# A nanobody against a cyclophilin-like domain

The binder covers a surface of strands and loops on a cyclophilin-like domain-containing protein from Pseudomonadota. The patch offers aromatic rings, prolines, lysines and exposed backbone.

Target sequence: MQIAVKFDDQTIIAELEDNATSRDLLAQLPLTLSFEDYHATEKIAYPPRKLATSEAPDGYDPSVGTIAYYAPWGNIALFYKDFGYSKSLVNLGRIVSGLDALAKARTFKATVERVTD

Starting nanobody (VHH): DVQLVESGGGLVQAGGSLRLSCAASGFTFSDSFMYWGRQAPGKGREWVSGINWDGDDKAYASSVKGRFTISRDNAKNTLYLQMNNLKPEDTALYYCAKIVLVYVDGVWYRGQDYWGQGTQVTVSS

Computed backbone of the complex, before any changes:
Amino acid sequence: MQIAVKFDDQTIIAELEDNATSRDLLAQLPLTLSFEDYHATEKIAYPPRKLATSEAPDGYDPSVGTIAYYAPWGNIALFYKDFGYSKSLVNLGRIVSGLDALAKARTFKATVERVTD
Amino acid sequence: DVQLVESGGGLVQAGGSLRLSCAASGFTFSDSFMYWGRQAPGKGREWVSGINWDGDDKAYASSVKGRFTISRDNAKNTLYLQMNNLKPEDTALYYCAKIVLVYVDGVWYRGQDYWGQGTQVTVSS
Repeated sequence: MQIAVKFDDQTIIAELEDNATSRDLLAQLPLTLSFEDYHATEKIAYPPRKLATSEAPDGYDPSVGTIAYYAPWGNIALFYKDFGYSKSLVNLGRIVSGLDALAKARTFKATVERVTD
Repeated sequence: DVQLVESGGGLVQAGGSLRLSCAASGFTFSDSFMYWGRQAPGKGREWVSGINWDGDDKAYASSVKGRFTISRDNAKNTLYLQMNNLKPEDTALYYCAKIVLVYVDGVWYRGQDYWGQGTQVTVSS
């Protein structure tokens, strides 16, 4: 399951985990979201509908390239630096290309869409 | 208009308990992500606890975990914070807040959060 995050002339490709939370994200796509930098470790955006988290683990320790969902605020997060263990953070998958473009970006508007075969 | 009205603050001795309430109006409460924050004298605002729209997911700052419990009653449009084993360092103005999503020119953004005016909690030694 792959998604693309497209902004300006850049494309970030990510591989999603096959779980209920990731499937709820896919069900909302395509979306155009505003991504903003958070703590100089991640870019975050807010999908308009919540993602299911009832079967997710208690938390997650994200690494560079992790895509995650922070359940209490309903945001997706694209990590470009390591961050510590976070309760209620749900792993959605990882970035497979475009990480440098993500790290260099500031606030940006991006279309998030499924990658078709 | 969005309104958030906190109540339940007061003076309490260390080790004591308080239950804060936040009455919400002017929006669909059951569709909202909510949180409690606090501001101690001379300090910046500190996030305390958050909760998703149906209450299935809750998060706490490390300083309050195990002592505070966030909850919501969507039928009454009310957010709660149960505070147990209170310490003098918990003294602050406590406010509830609503995360806002806005849709402008085909793009979803997080807008400016709405905050209530707060309720004072004072913990004496």

Numbering runs sequentially along each chain, not by an antibody scheme. All structures and binding outcomes here are predictions, with no measurements behind them.

Initially, the binder's CDR1 and CDR2 loops face the target around Lys50, Thr53 and Pro72, while CDR3 reaches target Tyr46, Trp73 and the Thr32–Ser34 strand. Each candidate edits the parent sequence, meaning the best binder so far.

## The loops around Pro72 and the neighbouring strand

The first candidate has arginine in place of Phe33, glycine in place of Lys58, serine in place of Ile99 and glycine in place of Val107. In our computational screen, it is predicted to weaken binding greatly. No reliable pose emerges. In the parent sequence, Phe33 and Ile99 both rest on target Trp73, so lost hydrophobic packing is plausible, but no single edit can be blamed.

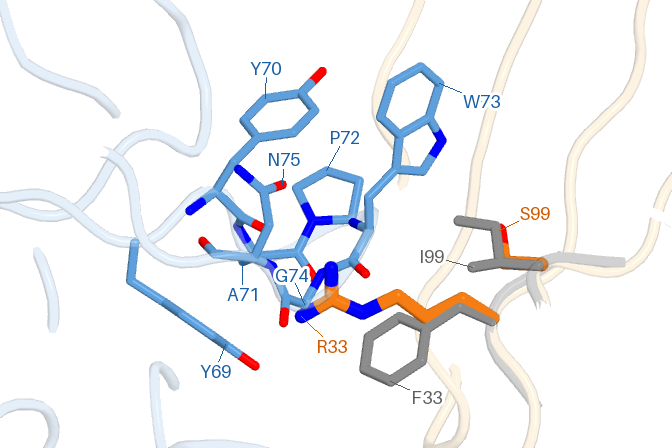
Arginine in place of Phe33 and serine in place of Ile99, overlaid on the parent pose near target Trp73, with old side chains gray, new ones orange and target residues blue. In every panel, a dashed line is a polar contact in that particular model; a bond that most other predictions lack is treated as absent in the text.

Leucine in place of Asp57 is a predicted improvement and enters the parent sequence. Aspartate hydrogen-bonds to target Thr53 and touches Ala71; leucine packs against both and Ser88. Binder Asn52 now bonds to target Thr53 and, with binder Phe33, meets target Ala71. This spot seems to prefer a moderate nonpolar group to a charge that is costly to bury.

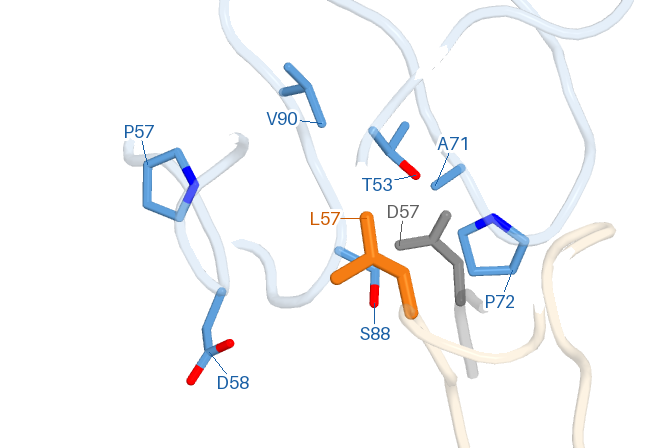
Leucine in place of Asp57, beside target Thr53, Ala71 and Ser88.

With valine in place of Arg110, modelled binding weakens sharply. Arginine both lies against target Tyr46 and hydrogen-bonds to it. The candidate's pose is uncertain, but short, nonpolar valine probably cannot fill that double role.

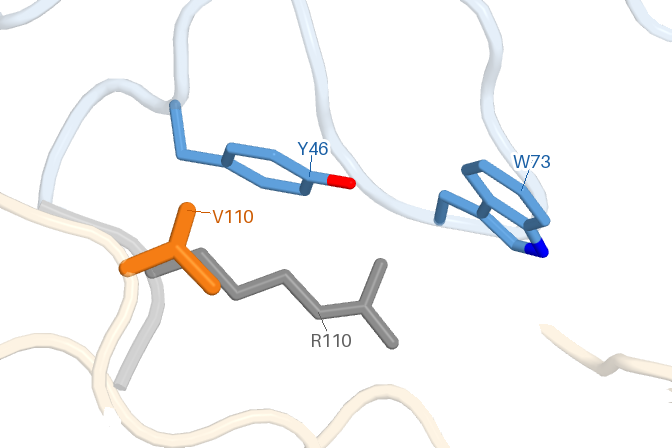
Valine in place of Arg110, with target Tyr46 and Trp73.

If the binder acquires leucine in place of Gly106, the complex is expected to be about as stable as before. Either residue only grazes target Thr32, so the added side chain apparently finds little to bury. Glycine stays.

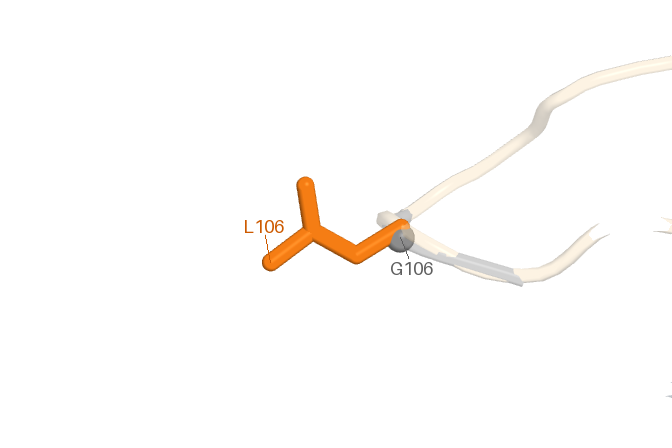
Leucine in place of Gly106, with no target residue near enough to draw.

Next come tyrosine in place of Phe33, phenylalanine in place of Leu57, proline in place of Leu101 and asparagine in place of Val107. Together they are predicted to weaken binding greatly, and the binder cannot be placed with confidence. All four parent residues provide packing, Phe33 against target Lys50 and Ala71–Gly74. Added polarity, added bulk or proline's constrained backbone could each contribute.

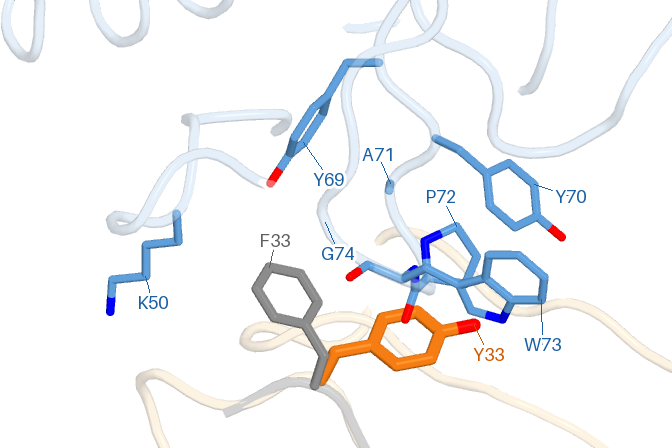
Tyrosine in place of Phe33, overlaid on the parent pose near target Lys50, Pro72 and Trp73.

Methionine in place of Ala59 is a computed setback. Alanine only brushes target Tyr70 and Pro72, whereas methionine presses against both, plus Lys87 and Ser88. However, binder Leu57 and Lys58 lose their hold on target Ser88, and binder Asn52 leaves target Ala71. The extra bulk seems to displace its neighbours.

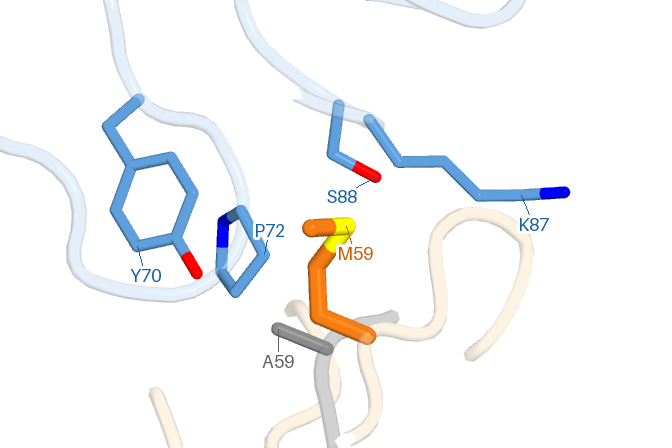
Methionine in place of Ala59, among target Tyr70, Pro72, Lys87 and Ser88.

With arginine in place of Phe33 alone, predicted binding weakens. No trustworthy pose shows the new contacts. The parent's ring sits against target Lys50 and Ala71–Gly74, where arginine would presumably bring a positive charge onto a largely nonpolar patch beside a lysine.

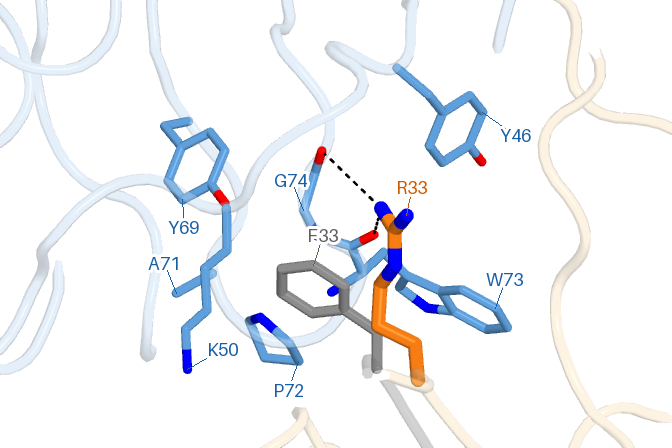
Arginine in place of Phe33, near target Lys50, Pro72 and Trp73.

## CDR2, from target Lys87 to Thr53

Given asparagine in place of Lys58, the complex is expected to be more stable, and the edit is kept. The backbone hydrogen bond to target Ser88 persists, and asparagine adds a bond to target Lys87. Removing a positive charge near that lysine may also help.

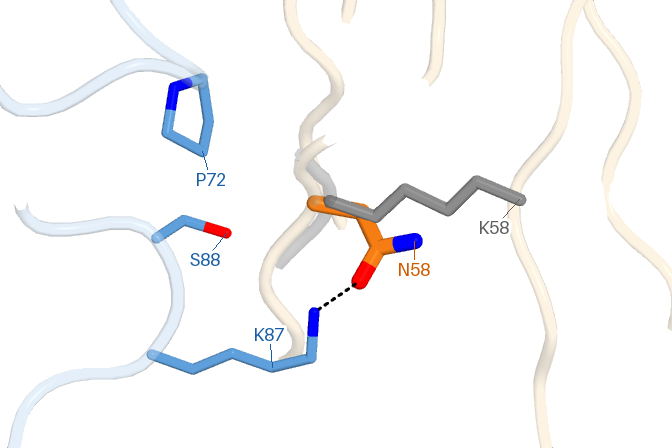
Asparagine in place of Lys58, beside target Lys87 and Ser88.

Our screen predicts that asparagine in place of Asp56 strengthens binding, so it too is carried forward. Aspartate scarcely reaches target Thr53 and Ser54, while asparagine hydrogen-bonds to Thr53's backbone and side chain. Binder Trp53 also gains a bond to the backbone of target Leu51. An amide can donate hydrogen bonds where a carboxylate only accepts, which may explain the gain.

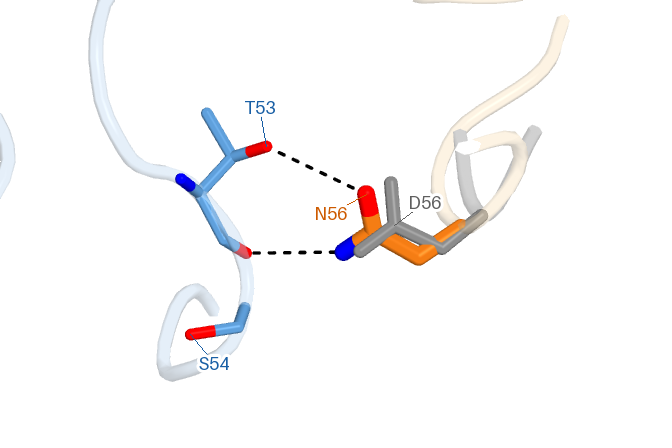
Asparagine in place of Asp56, beside target Thr53 and Ser54.

Tryptophan in place of Ala59 is a large predicted setback. The ring packs against target Pro72, but binder Asn52 loses target Thr53 and Ala71, and binder Trp53 loses its bond to target Leu51. As with methionine, enlarging this position appears to unseat CDR2.

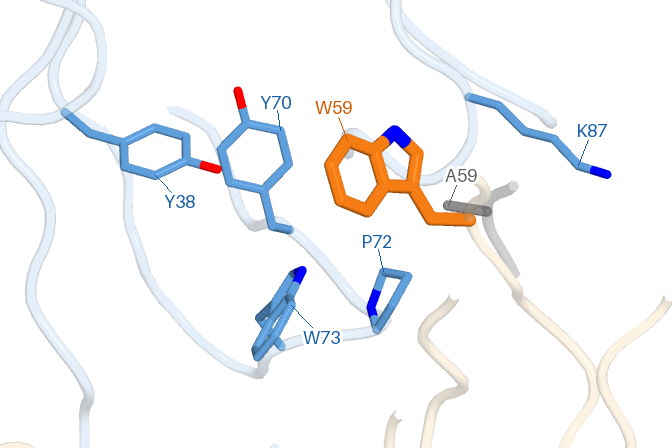
Tryptophan in place of Ala59, near target Tyr70, Pro72 and Trp73.

## The strand edge, Trp73 and the surrounding loops

With alanine in place of Val107, modelled binding holds roughly steady, and the parent sequence keeps valine. Alanine retains target Thr32 and Lys109 but gives up Leu33 and Ser34, suggesting that those particular contacts contribute little.

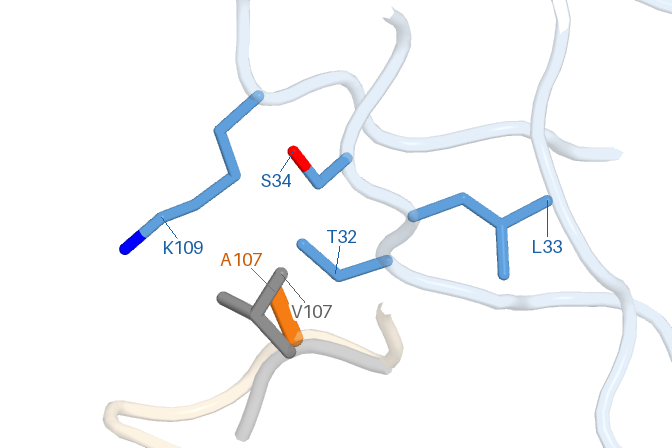
Alanine in place of Val107, against target Thr32–Ser34 and Lys109.

If the binder acquires alanine in place of Asp31, asparagine in place of Ile51, histidine in place of Leu57 and tyrosine in place of Leu101, the complex is expected to be far less stable. Its geometry is unresolved. Alanine cannot keep Asp31's salt bridge to target Lys50, and the other edits add polarity at hydrophobic positions, but their effects cannot be separated.

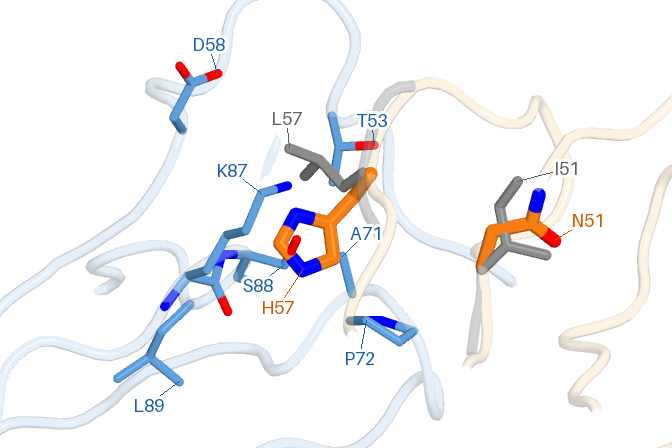
Histidine in place of Leu57 and asparagine in place of Ile51, overlaid on the parent pose near target Thr53, Pro72 and Ser88.

Asparagine in place of Gly106 is predicted to leave binding essentially unchanged and is not adopted. Like glycine and leucine, it merely skims target Thr32, so this position seems largely indifferent to polarity.

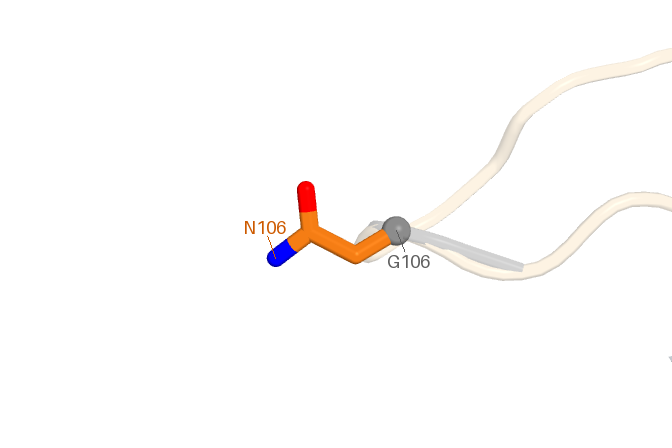
Asparagine in place of Gly106, with no target residue close enough to show.

Phenylalanine in place of Ile99 is a severe computed setback. Isoleucine nestles against target Trp73, whereas the candidate yields no dependable pose. Both side chains are hydrophobic, so size or shape is the likelier problem.

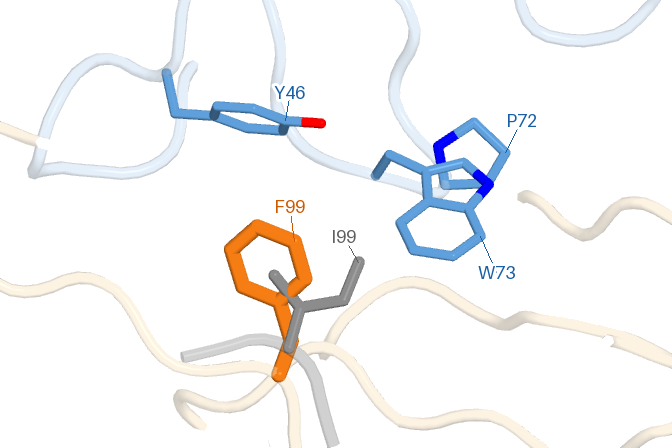
Phenylalanine in place of Ile99, near target Tyr46, Pro72 and Trp73.

## Around target Lys87, Lys50 and Lys109

With leucine in place of Asn58, predicted binding weakens. The backbone bond to target Ser88 survives, but hydrogen bonding to Lys87 disappears. New packing of binder Ala59 against target Pro72 apparently does not compensate.

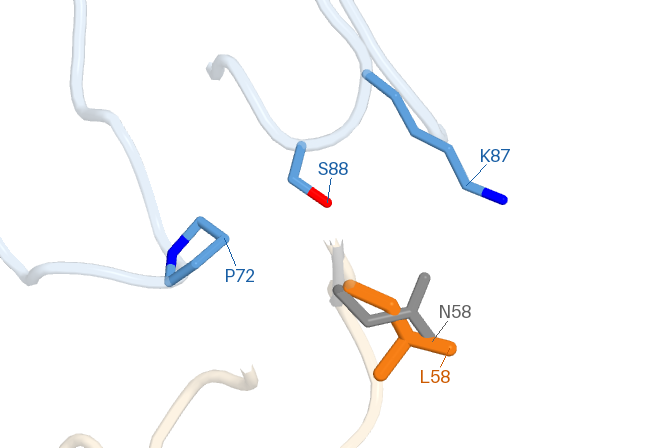
Leucine in place of Asn58, beside target Pro72, Lys87 and Ser88.

Given lysine in place of Asp31, the complex is expected to be much less stable. The salt bridge to target Lys50 gives way to a glancing contact between like charges, which probably repel. Binder Trp53 also loses its bond to the backbone of target Leu51.

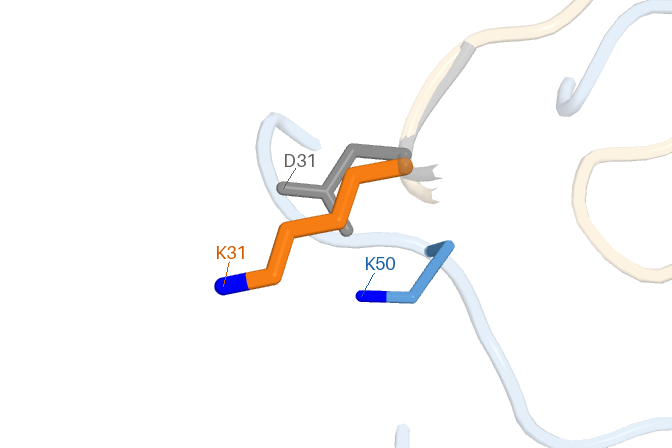
Lysine in place of Asp31, with target Lys50.

In our screen, phenylalanine in place of Leu57 is predicted to weaken binding. The ring keeps leucine's partners and adds target Ala56, Asp58 and Pro72. Yet binder Phe33 and Asn52 lose target Ala71, and binder Trp53 loses target Leu51. Wider contact at one position again seems to cost the fit of its neighbours.

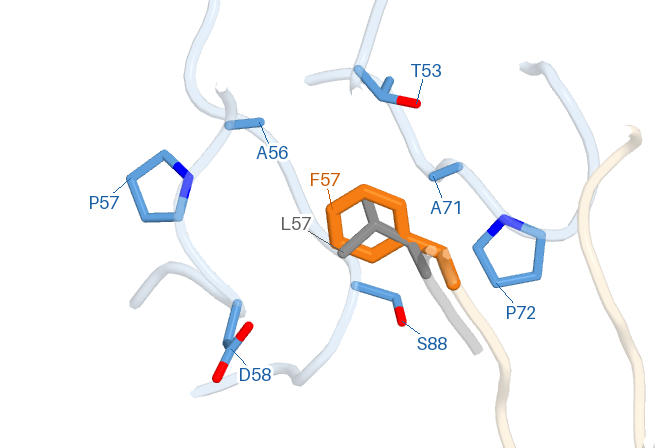
Phenylalanine in place of Leu57, among target Thr53, Ala56, Asp58 and Ala71.

Tyrosine in place of Trp53, valine in place of Leu101, alanine in place of Val107 and arginine in place of Tyr109 together make a predicted improvement, and all are kept. Tyrosine preserves the contacts with target Lys50 and Leu51. Valine holds target Tyr46 but loses Pro48, while alanine and arginine give up packing against target Ser34. Binder Asp105 gains a backbone hydrogen bond to target Lys109, and binder Asn56 now bonds only to the backbone of target Thr53. These contacts do not clearly explain the gain, and no single edit can take the credit.

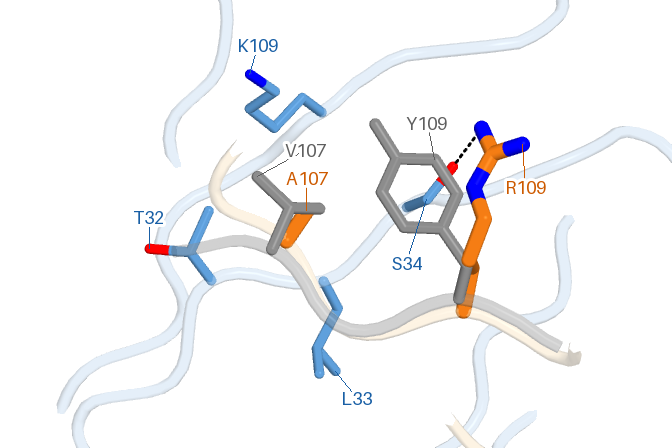
Alanine in place of Val107 and arginine in place of Tyr109, near target Thr32–Ser34 and Lys109.

## The whole interface

This last candidate is the best overall and is predicted to bind far better than the start. It carries Tyr53, Asn56, Leu57, Asn58, Val101, Ala107 and Arg109.

Final sequence: DVQLVESGGGLVQAGGSLRLSCAASGFTFSDSFMYWGRQAPGKGREWVSGINYDGNLNAYASSVKGRFTISRDNAKNTLYLQMNNLKPEDTALYYCAKIVVVYVDGAWRRGQDYWGQGTQVTVSS

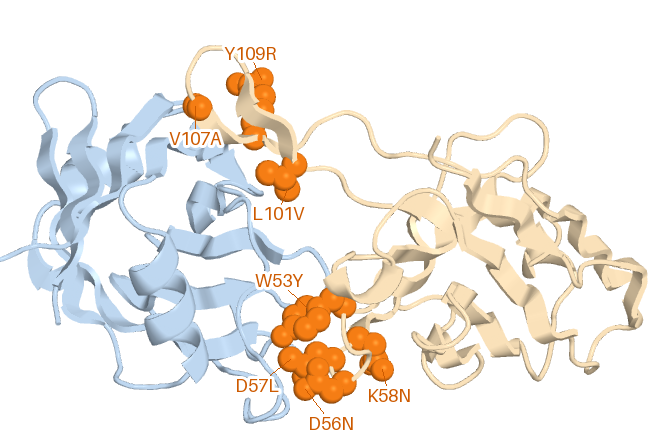
The final complex, target pale blue and binder pale orange, with side chains that differ from the start as orange spheres.

The predictions favor a closely fitted hydrophobic centre: binder Phe33 over target Ala71–Gly74, binder Ile99 against target Trp73, and a medium aliphatic side chain at binder position 57.

Around it, they favor matched polar partners: an acid at binder position 31 for target Lys50, amides at 56 and 58 for target Thr53 and Lys87, and arginine at 110 for target Tyr46. Binder Asn52 bonds to target Thr53, and binder Trp108 pairs backbone to backbone with target Thr32 and Ser34, though no candidate tests either. Binder position 106 tolerates leucine or asparagine, and 107 accepts alanine.

The predictions argue against positive charge at binder positions 31 and 33, nonpolar replacements at 58 and 110, phenylalanine at 57 or 99, and bulk at 59, even where a larger side chain touches more of the target.